# Reading a Nanobody Interface on a DUF6292 Domain, One Substitution at a Time

The target was a DUF6292 domain-containing protein from Actinoplanes, and the binder was a nanobody of 113 residues. Both chains are numbered sequentially from their first residue.

Target sequence: MTPWEYLRAVAEALEAAGVAVADWRADDDEGWIPFDRARPSAVTWDYDQAGLGWSAQTGWYLLLITSPGRRVSRPLPATATAEPSVVVAAVLDCR

Starting nanobody: QVQLVESGGGLVQPGRSLRLSCAASGYDLNMYKIAWYRQAPGKQRELVASINLLDITKYADSVKGRFTISRDNGKNTVYLQMNSLKPEDTAVYYCNVMGSDYWGQGTQVTVSS

The structures and outcomes described here are all computed; they are plausible predictions from a structural model that no experiment has checked.

## The site and the starting contacts

The modelled site on the target combined a strand surface with a neighbouring loop. The strands offered greasy and aromatic side chains, including Trp32, Tyr61, Leu63 and Ile65, alongside polar Gln49 and positively charged Arg71. The loop carried Arg25, Asp27 and Asp29, with acidic Glu30 close by.

The nanobody met this surface mostly with its first two binding loops. In the first loop, binder Lys33 formed salt bridges with target Asp27 and Glu30, while binder Asn30 bonded to target Gln49. In the second, binder Leu53 packed against target Trp32, Tyr61 and Leu63, and binder Asp55 paired with target Arg71. Each candidate below was compared with the baseline, meaning the best design at that point.

## The second loop, near Arg71 and Tyr61

The first candidate carried Asp55Glu, in the binder's second loop. The substitution seems to leave predicted affinity intact. Aspartate had formed a salt bridge with target Arg71, and glutamate kept it while also packing against that arginine. Binder Asn73 gained packing there too. Both side chains are negatively charged, which probably explains why the extra length mattered little. The baseline stayed as it was.

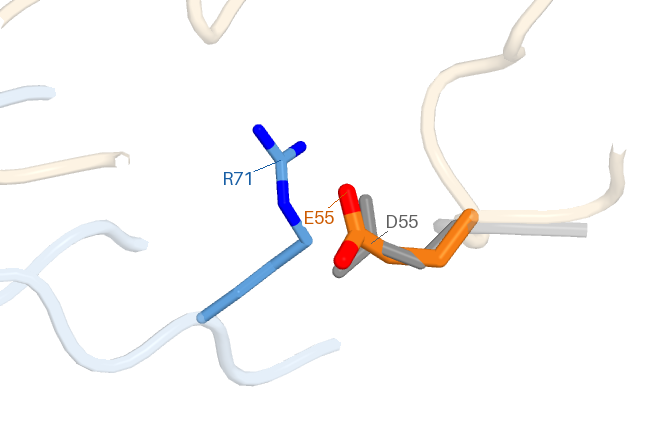
Asp55Glu beside target Arg71, with the old side chain in gray, the new one in orange and the target residue in blue. The close-ups each come from a single predicted structure, whose polar contacts are dashed; a bond that most other predictions lack is treated as absent in the text.

The next candidate carried Leu54Ile, one position earlier in the same loop. If Leu54Ile is tested, it should come out level with the baseline, according to the model. Leucine had packed on target Tyr61, and isoleucine did the same. Nearby, binder Leu53 lost its packing on Tyr61 while binder Met31 gained a contact with target Ile65. The two side chains are equally greasy and similar in size, so a near-even exchange is a reasonable reading. The baseline was kept.

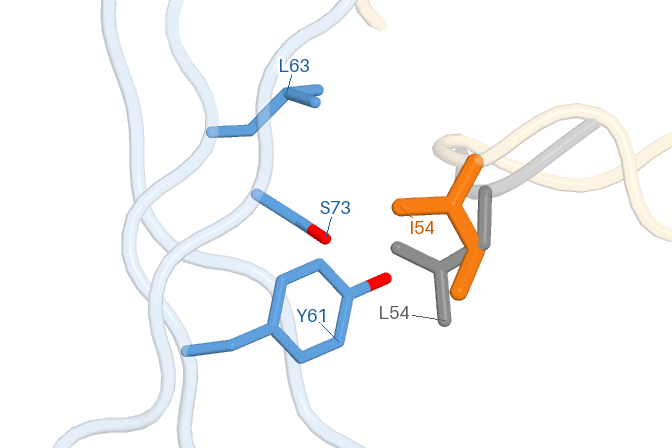
Leu54Ile, shown with target Tyr61, Leu63 and Ser73.

## The first loop, facing the acidic patch and Arg25

Lys33Ser came next, in the binder's first loop. Scored Lys33Ser. Predicted verdict: loss. Lysine had made salt bridges with target Asp27 and Glu30 and packed on Glu30 and Trp32. Serine kept only a hydrogen bond to Glu30 and packing on Trp32, although binder Met98 also gained a contact with that tryptophan. The likely reason is the missing positive charge opposite two acidic residues. The baseline still had lysine here.

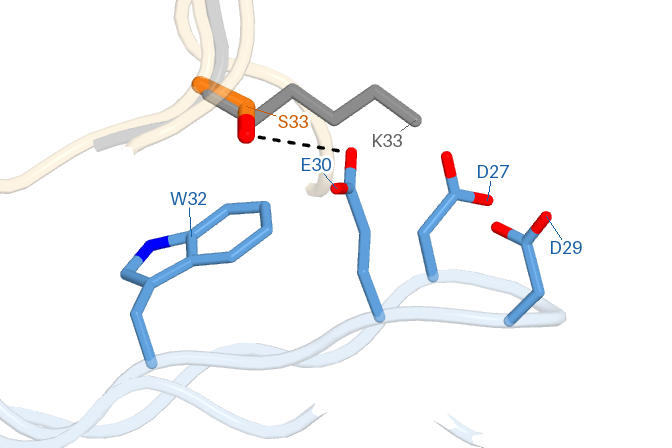
Lys33Ser, shown with target Asp27, Asp29, Glu30 and Trp32.

The following candidate tried Tyr27Phe, near the start of the first loop. The substitution seems to leave predicted affinity intact. Tyrosine had a hydrogen bond to target Arg25; phenylalanine, which lacks the hydroxyl group, had no lasting contact with the target. Binder Asn73 picked up packing on target Arg71. The unchanged ranking suggests that the lost hydrogen bond had contributed little. Tyrosine remained in the baseline.

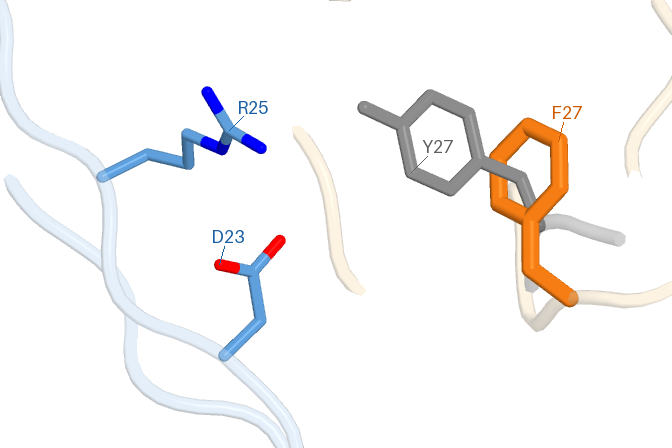
Tyr27Phe, shown with target Asp23 and Arg25.

Position 33 was then revisited with Lys33Phe. If Lys33Phe is tested, it should come out behind the baseline, the model predicts. Both salt bridges disappeared, leaving phenylalanine packed on target Glu30 alone. The neighbours shifted as well: binder Asn30 exchanged its hydrogen bond to target Gln49 for one to target Arg71, and binder Asp28 no longer packed on Gln49. An uncharged aromatic ring cannot replace lysine's charge, which is probably part of the problem. The baseline did not change.

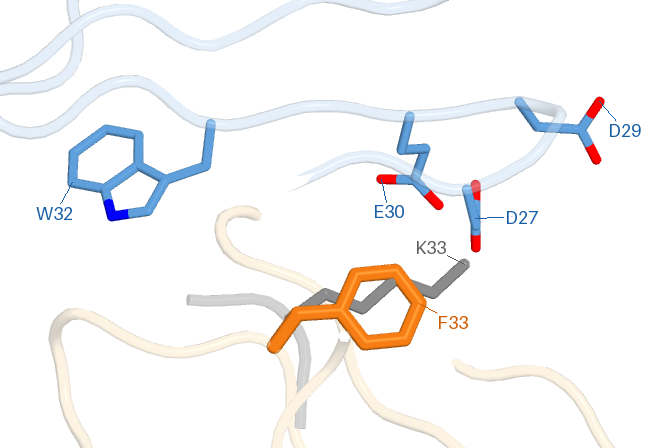
Lys33Phe, shown with target Asp27, Asp29, Glu30 and Trp32.

## Across the strands, from Tyr61 to Gln49

Leu54Tyr returned to the second loop with a much larger side chain. Scored Leu54Tyr. Predicted verdict: loss. Leucine had packed on target Tyr61, whereas the new tyrosine packed on target Leu63 and Ser73 instead. Binder Leu53 also lost its contact with Tyr61, and binder Asn30 lost its hydrogen bond to target Gln49. The added bulk may have disturbed this part of the interface, since the similarly sized isoleucine had been tolerated. The baseline kept leucine.

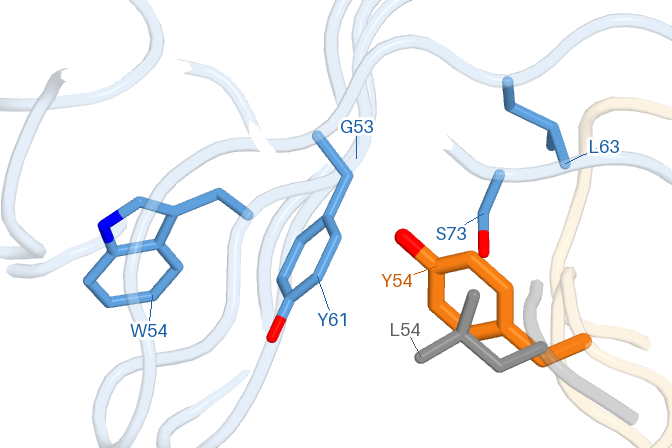
Leu54Tyr, shown with target Gly53, Trp54, Tyr61, Leu63 and Ser73.

Met31Tyr changed a residue in the first loop that lay over the target's strands. The substitution seems to leave predicted affinity intact. Methionine had packed on target Pro34, Ala50, Gly51 and Leu63. Tyrosine packed on Gln49 and Ile65 instead, and its backbone formed a hydrogen bond to target Trp32. Binder Asp28 and Asn30 lost their hydrogen bonds to Gln49, while binder Met98 gained packing on target Arg25 and Ala26. These gains and losses may have roughly offset each other. The candidate was not carried forward.

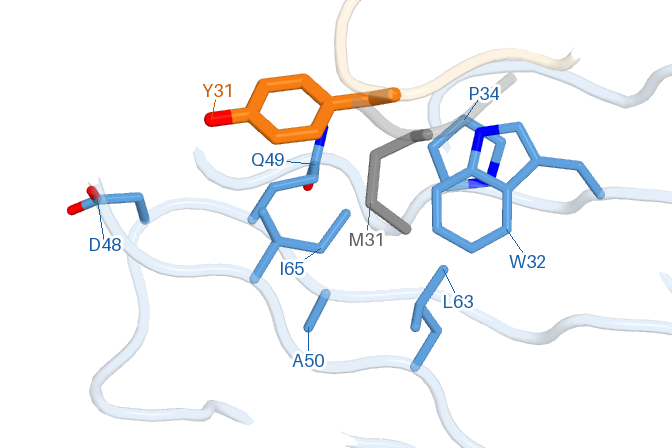
Met31Tyr, shown with target Trp32, Pro34, Asp48, Gln49, Ala50, Leu63 and Ile65.

Asn30Tyr put another large aromatic residue in the first loop, next door. If Asn30Tyr is tested, it should come out level with the baseline, on the model's prediction. Tyrosine reproduced all of asparagine's listed contacts: a hydrogen bond to target Gln49, packing on Gln49 and Ile65, and a backbone hydrogen bond to target Arg71. Binder Asp28, however, lost its contacts with Gln49. Tyrosine is also polar enough to hydrogen-bond, which may be why it could stand in for asparagine. The baseline was unchanged.

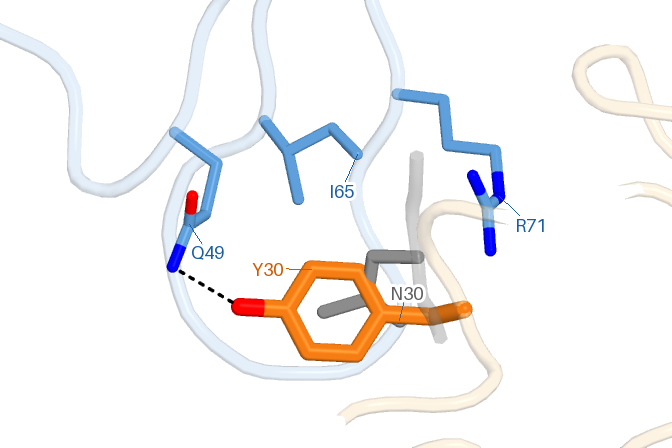
Asn30Tyr, shown with target Gln49, Ile65 and Arg71.

Leu53Arg placed a charged side chain at the second loop's greasy contact point. Scored Leu53Arg. Predicted verdict: a large loss. Leucine had packed on target Trp32, Tyr61 and Leu63, and its backbone had bonded to target Arg71. With arginine, the model could not settle on a dependable placement of the binder, so there were no new contacts to compare. A positive charge is probably a poor match for this greasy surface with Arg71 nearby. Leucine stayed in the baseline.

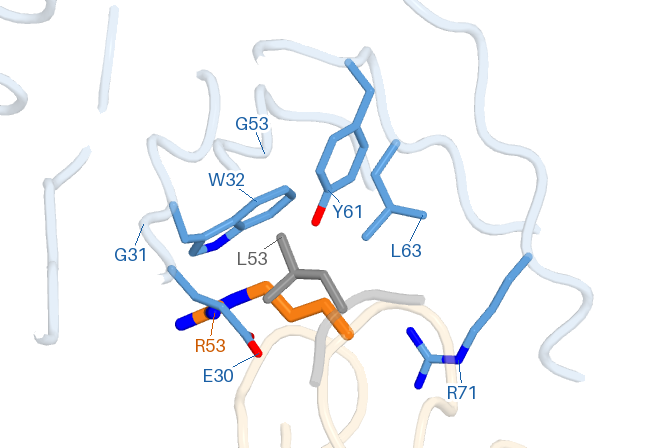
Leu53Arg, shown with target Glu30, Gly31, Trp32, Gly53, Tyr61, Leu63 and Arg71.

## The outer edge, around Arg25

Ser100Asp moved to the binder's third loop. The substitution seems to leave predicted affinity intact. Serine had made only marginal contact with target Arg25, and aspartate did no better. Binder Asn73 gained packing on target Arg71. Opposite charges attract, but no salt bridge with Arg25 appeared in the model, which may be why the added charge brought no benefit. The baseline kept serine.

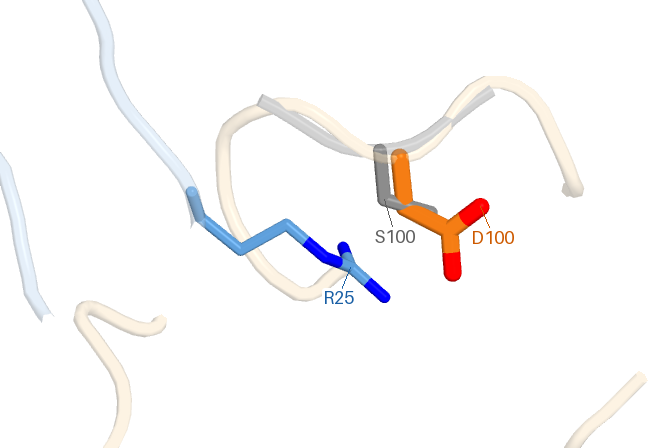
Ser100Asp, shown with target Arg25.

Tyr27Leu then gave the edge of the first loop a smaller, greasy side chain. If Tyr27Leu is tested, it should come out ahead of the baseline, the model predicts. Tyrosine's hydrogen bond to target Arg25 was gone, and leucine had no lasting target contact of its own. The one listed gain was binder Met98 packing on target Trp32. These contacts do not clearly explain the improvement, particularly as phenylalanine had also lost the hydrogen bond without pulling ahead. Tyr27Leu was carried forward into a new baseline.

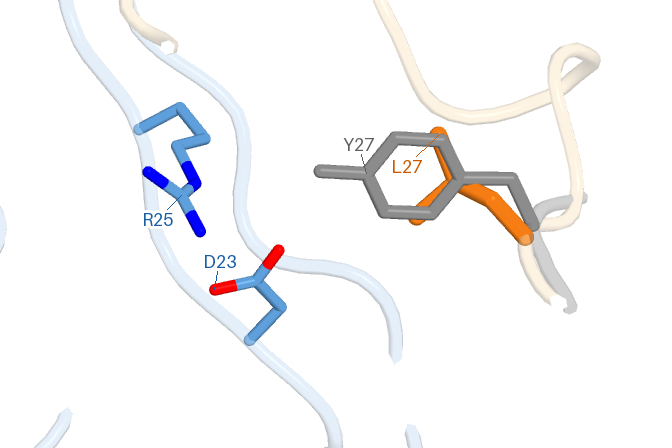
Tyr27Leu, shown with target Asp23 and Arg25.

## Gln49 and Arg71 revisited

On that new baseline, Asn30Ser shortened a side chain in the first loop. Scored Asn30Ser. Predicted verdict: a large loss. Asparagine's hydrogen bond to target Gln49 vanished, as did its packing on Gln49 and Ile65; only the backbone hydrogen bond to target Arg71 survived. A new salt bridge between binder Lys58 and target Asp29 did not rescue the ranking. Serine is probably too small to replace these contacts, whereas tyrosine had kept them and held level. Asparagine remained.

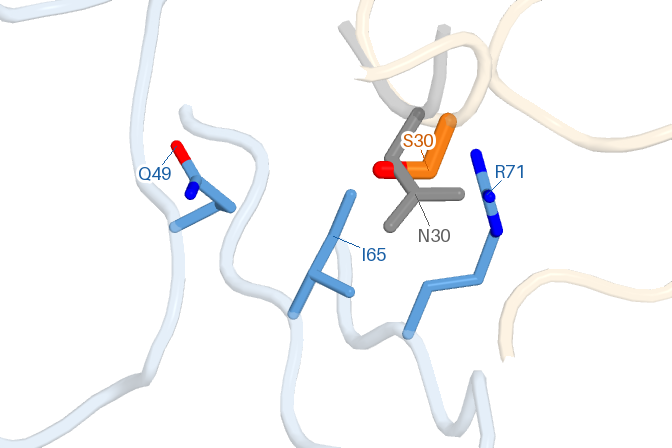
Asn30Ser, shown with target Gln49, Ile65 and Arg71.

Asp55Phe exchanged the second loop's acid for an aromatic ring. The substitution seems to diminish predicted affinity severely. Phenylalanine still packed on target Arg71, but the salt bridge was lost. Elsewhere, binder Met31 gave up packing on target Ala50 and Leu63 while gaining contact with Trp32. The missing negative charge is a likely cause, because glutamate had preserved both the charge and the ranking. The baseline kept aspartate.

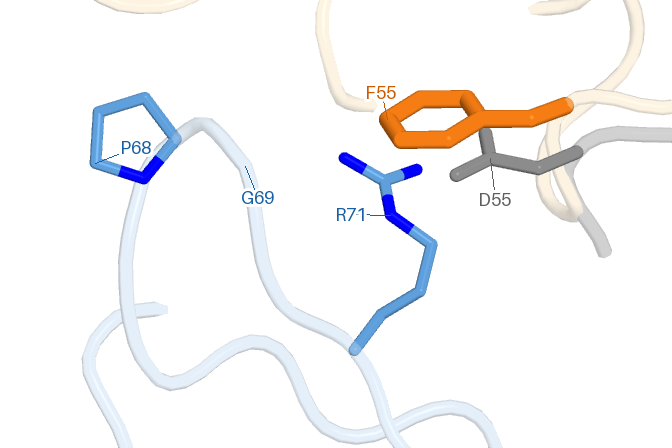
Asp55Phe, shown with target Pro68, Gly69 and Arg71.

## The third loop and its neighbour Tyr32

Gly99Gln introduced a side chain in the third loop where there had been none. If Gly99Gln is tested, it should come out far ahead of the baseline, according to the prediction. Glycine had only grazed target Arg25 and Ala26. Glutamine packed on Arg25, Ala26, Asp27 and Trp32, and its backbone formed a hydrogen bond to Arg25. Binder Tyr32 lost packing on Arg25 and binder Met98 lost its contact with Trp32, but the new contacts probably outweighed both. Gly99Gln joined Tyr27Leu in the baseline.

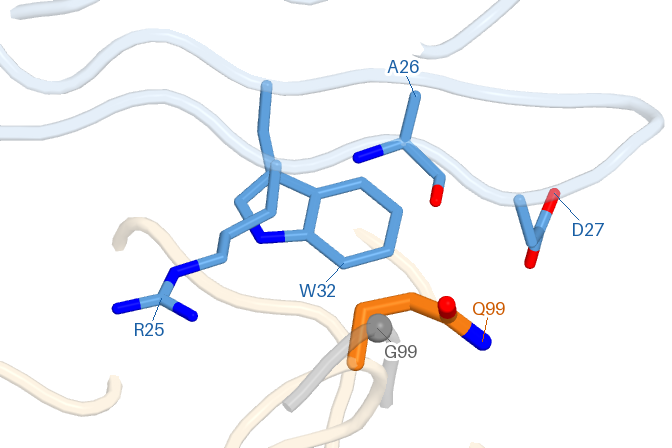
Gly99Gln, shown with target Arg25, Ala26, Asp27 and Trp32.

Tyr32His altered the first loop close to that glutamine. Scored Tyr32His. Predicted verdict: a large loss. Tyrosine had a hydrogen bond to target Asp23 and packed on Asp23, Trp32 and Pro34. Histidine packed only on target Arg25. Binder Asn30 also lost its hydrogen bond to, and packing on, target Gln49. Histidine's smaller ring may not have covered the same surface. Tyrosine stayed in place.

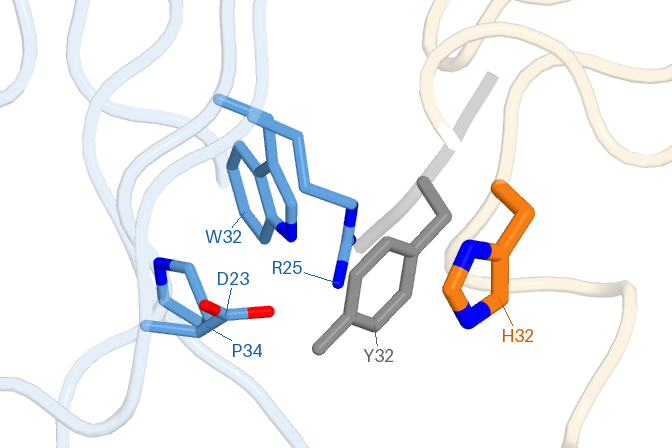
Tyr32His, shown with target Asp23, Arg25, Trp32 and Pro34.

Gln99Met tested a greasy side chain at the third-loop position. The substitution seems to diminish predicted affinity severely. Methionine still packed on target Arg25, Ala26 and Asp27, and it exchanged Trp32 for Glu30. The backbone hydrogen bond to Arg25 was lost, and binder Asp28 and Asn30 no longer packed on target Gln49. A polar side chain may simply suit these charged surroundings better than a greasy one. Glutamine was retained.

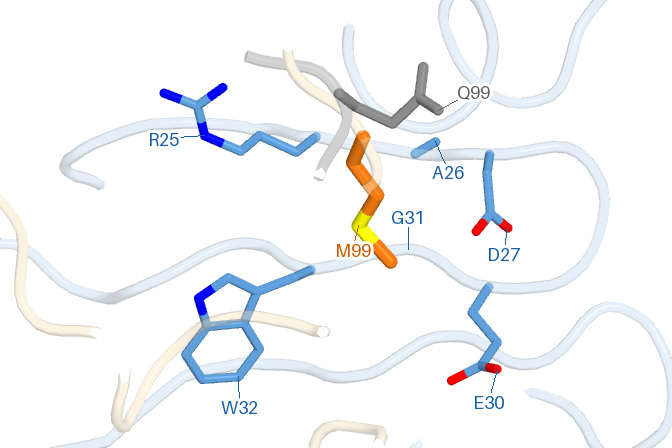
Gln99Met, shown with target Arg25, Ala26, Asp27, Glu30, Gly31 and Trp32.

## Leu53 and Lys33 revisited

Leu53Val trimmed the second loop's greasy side chain. If Leu53Val is tested, it should come out far behind the baseline, the model predicts. Valine kept packing on target Trp32 and Leu63, and the backbone hydrogen bond to target Arg71 remained, but contact with Tyr61 was lost. Binder Asp28 and Asn30 also lost packing on target Gln49. The smaller side chain probably filled the space less well, though the direct contacts alone do not account for so large a drop. The baseline kept leucine.

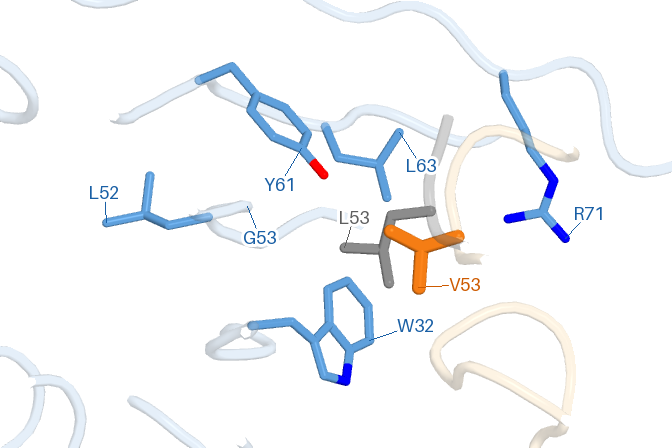
Leu53Val, shown with target Trp32, Leu52, Gly53, Tyr61, Leu63 and Arg71.

Lys33His brought another ring to the position facing the acids. Scored Lys33His. Predicted verdict: loss. Histidine packed on target Glu30 and Trp32 but formed neither of lysine's salt bridges with Asp27 and Glu30. Binder Asn73 also lost packing on target Arg71. Histidine is usually uncharged near neutral pH, so weaker charge pairing is a plausible reason. Lysine remained in the baseline.

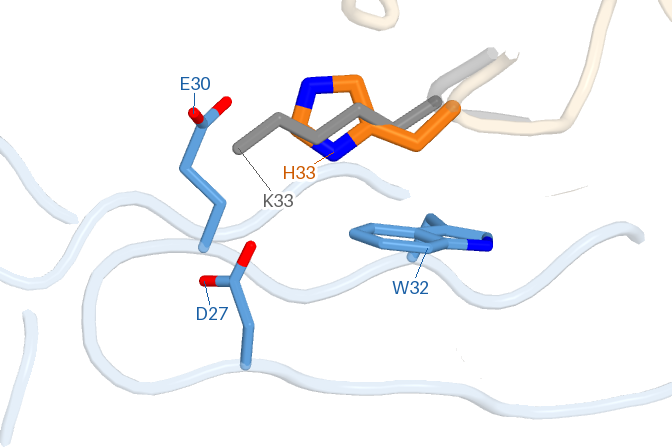
Lys33His, shown with target Asp27, Glu30 and Trp32.

## The final design

The best design overall combined Tyr27Leu and Gly99Gln, and it was predicted to rank far ahead of the starting nanobody.

Final nanobody: QVQLVESGGGLVQPGRSLRLSCAASGLDLNMYKIAWYRQAPGKQRELVASINLLDITKYADSVKGRFTISRDNGKNTVYLQMNSLKPEDTAVYYCNVMQSDYWGQGTQVTVSS

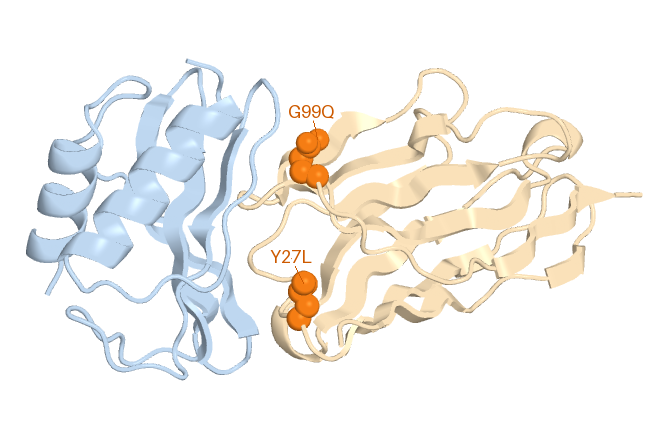
The whole final complex, with the target in pale blue, the binder in pale orange and the side chains that differ from the start as orange spheres.

## What this target wants from a binder

The predictions favor a binder that matches the target's charges at two separate places. Binder position 33 should carry lysine, facing target Asp27 and Glu30; serine, phenylalanine and histidine all lost those salt bridges and ranked lower. Binder position 55 should carry an acid opposite target Arg71. Aspartate and glutamate ranked alike there, while phenylalanine fell far behind.

Between these points, the predictions favor a close greasy fit. Leucine was the best choice tried at position 53, with valine and arginine both far worse. Position 54 accepted leucine or isoleucine but not the bulkier tyrosine. Position 31 was more forgiving, with methionine and tyrosine level.

Position 30 appears to need a side chain that can reach target Gln49 and Ile65: asparagine and tyrosine did so, and serine did not. Tyrosine was clearly preferred over histidine at position 32, the only alternative tried there.

In the third loop, glutamine at position 99 was strongly favored over both glycine and methionine, which points to a side chain that is polar as well as long enough to cover the surface around target Arg25 and Trp32. An acid at position 100 added nothing. Leucine was favored at position 27, but the contacts leave the reason open, so that preference should be held more loosely.

The things to avoid, on these predictions, are losing the charge at positions 33 or 55, trimming or charging position 53, and shortening position 30. Several of the poorer candidates also lost contacts with target Gln49 from neighbouring binder residues. Some level candidates did too, so those losses are worth watching but do not settle an outcome by themselves.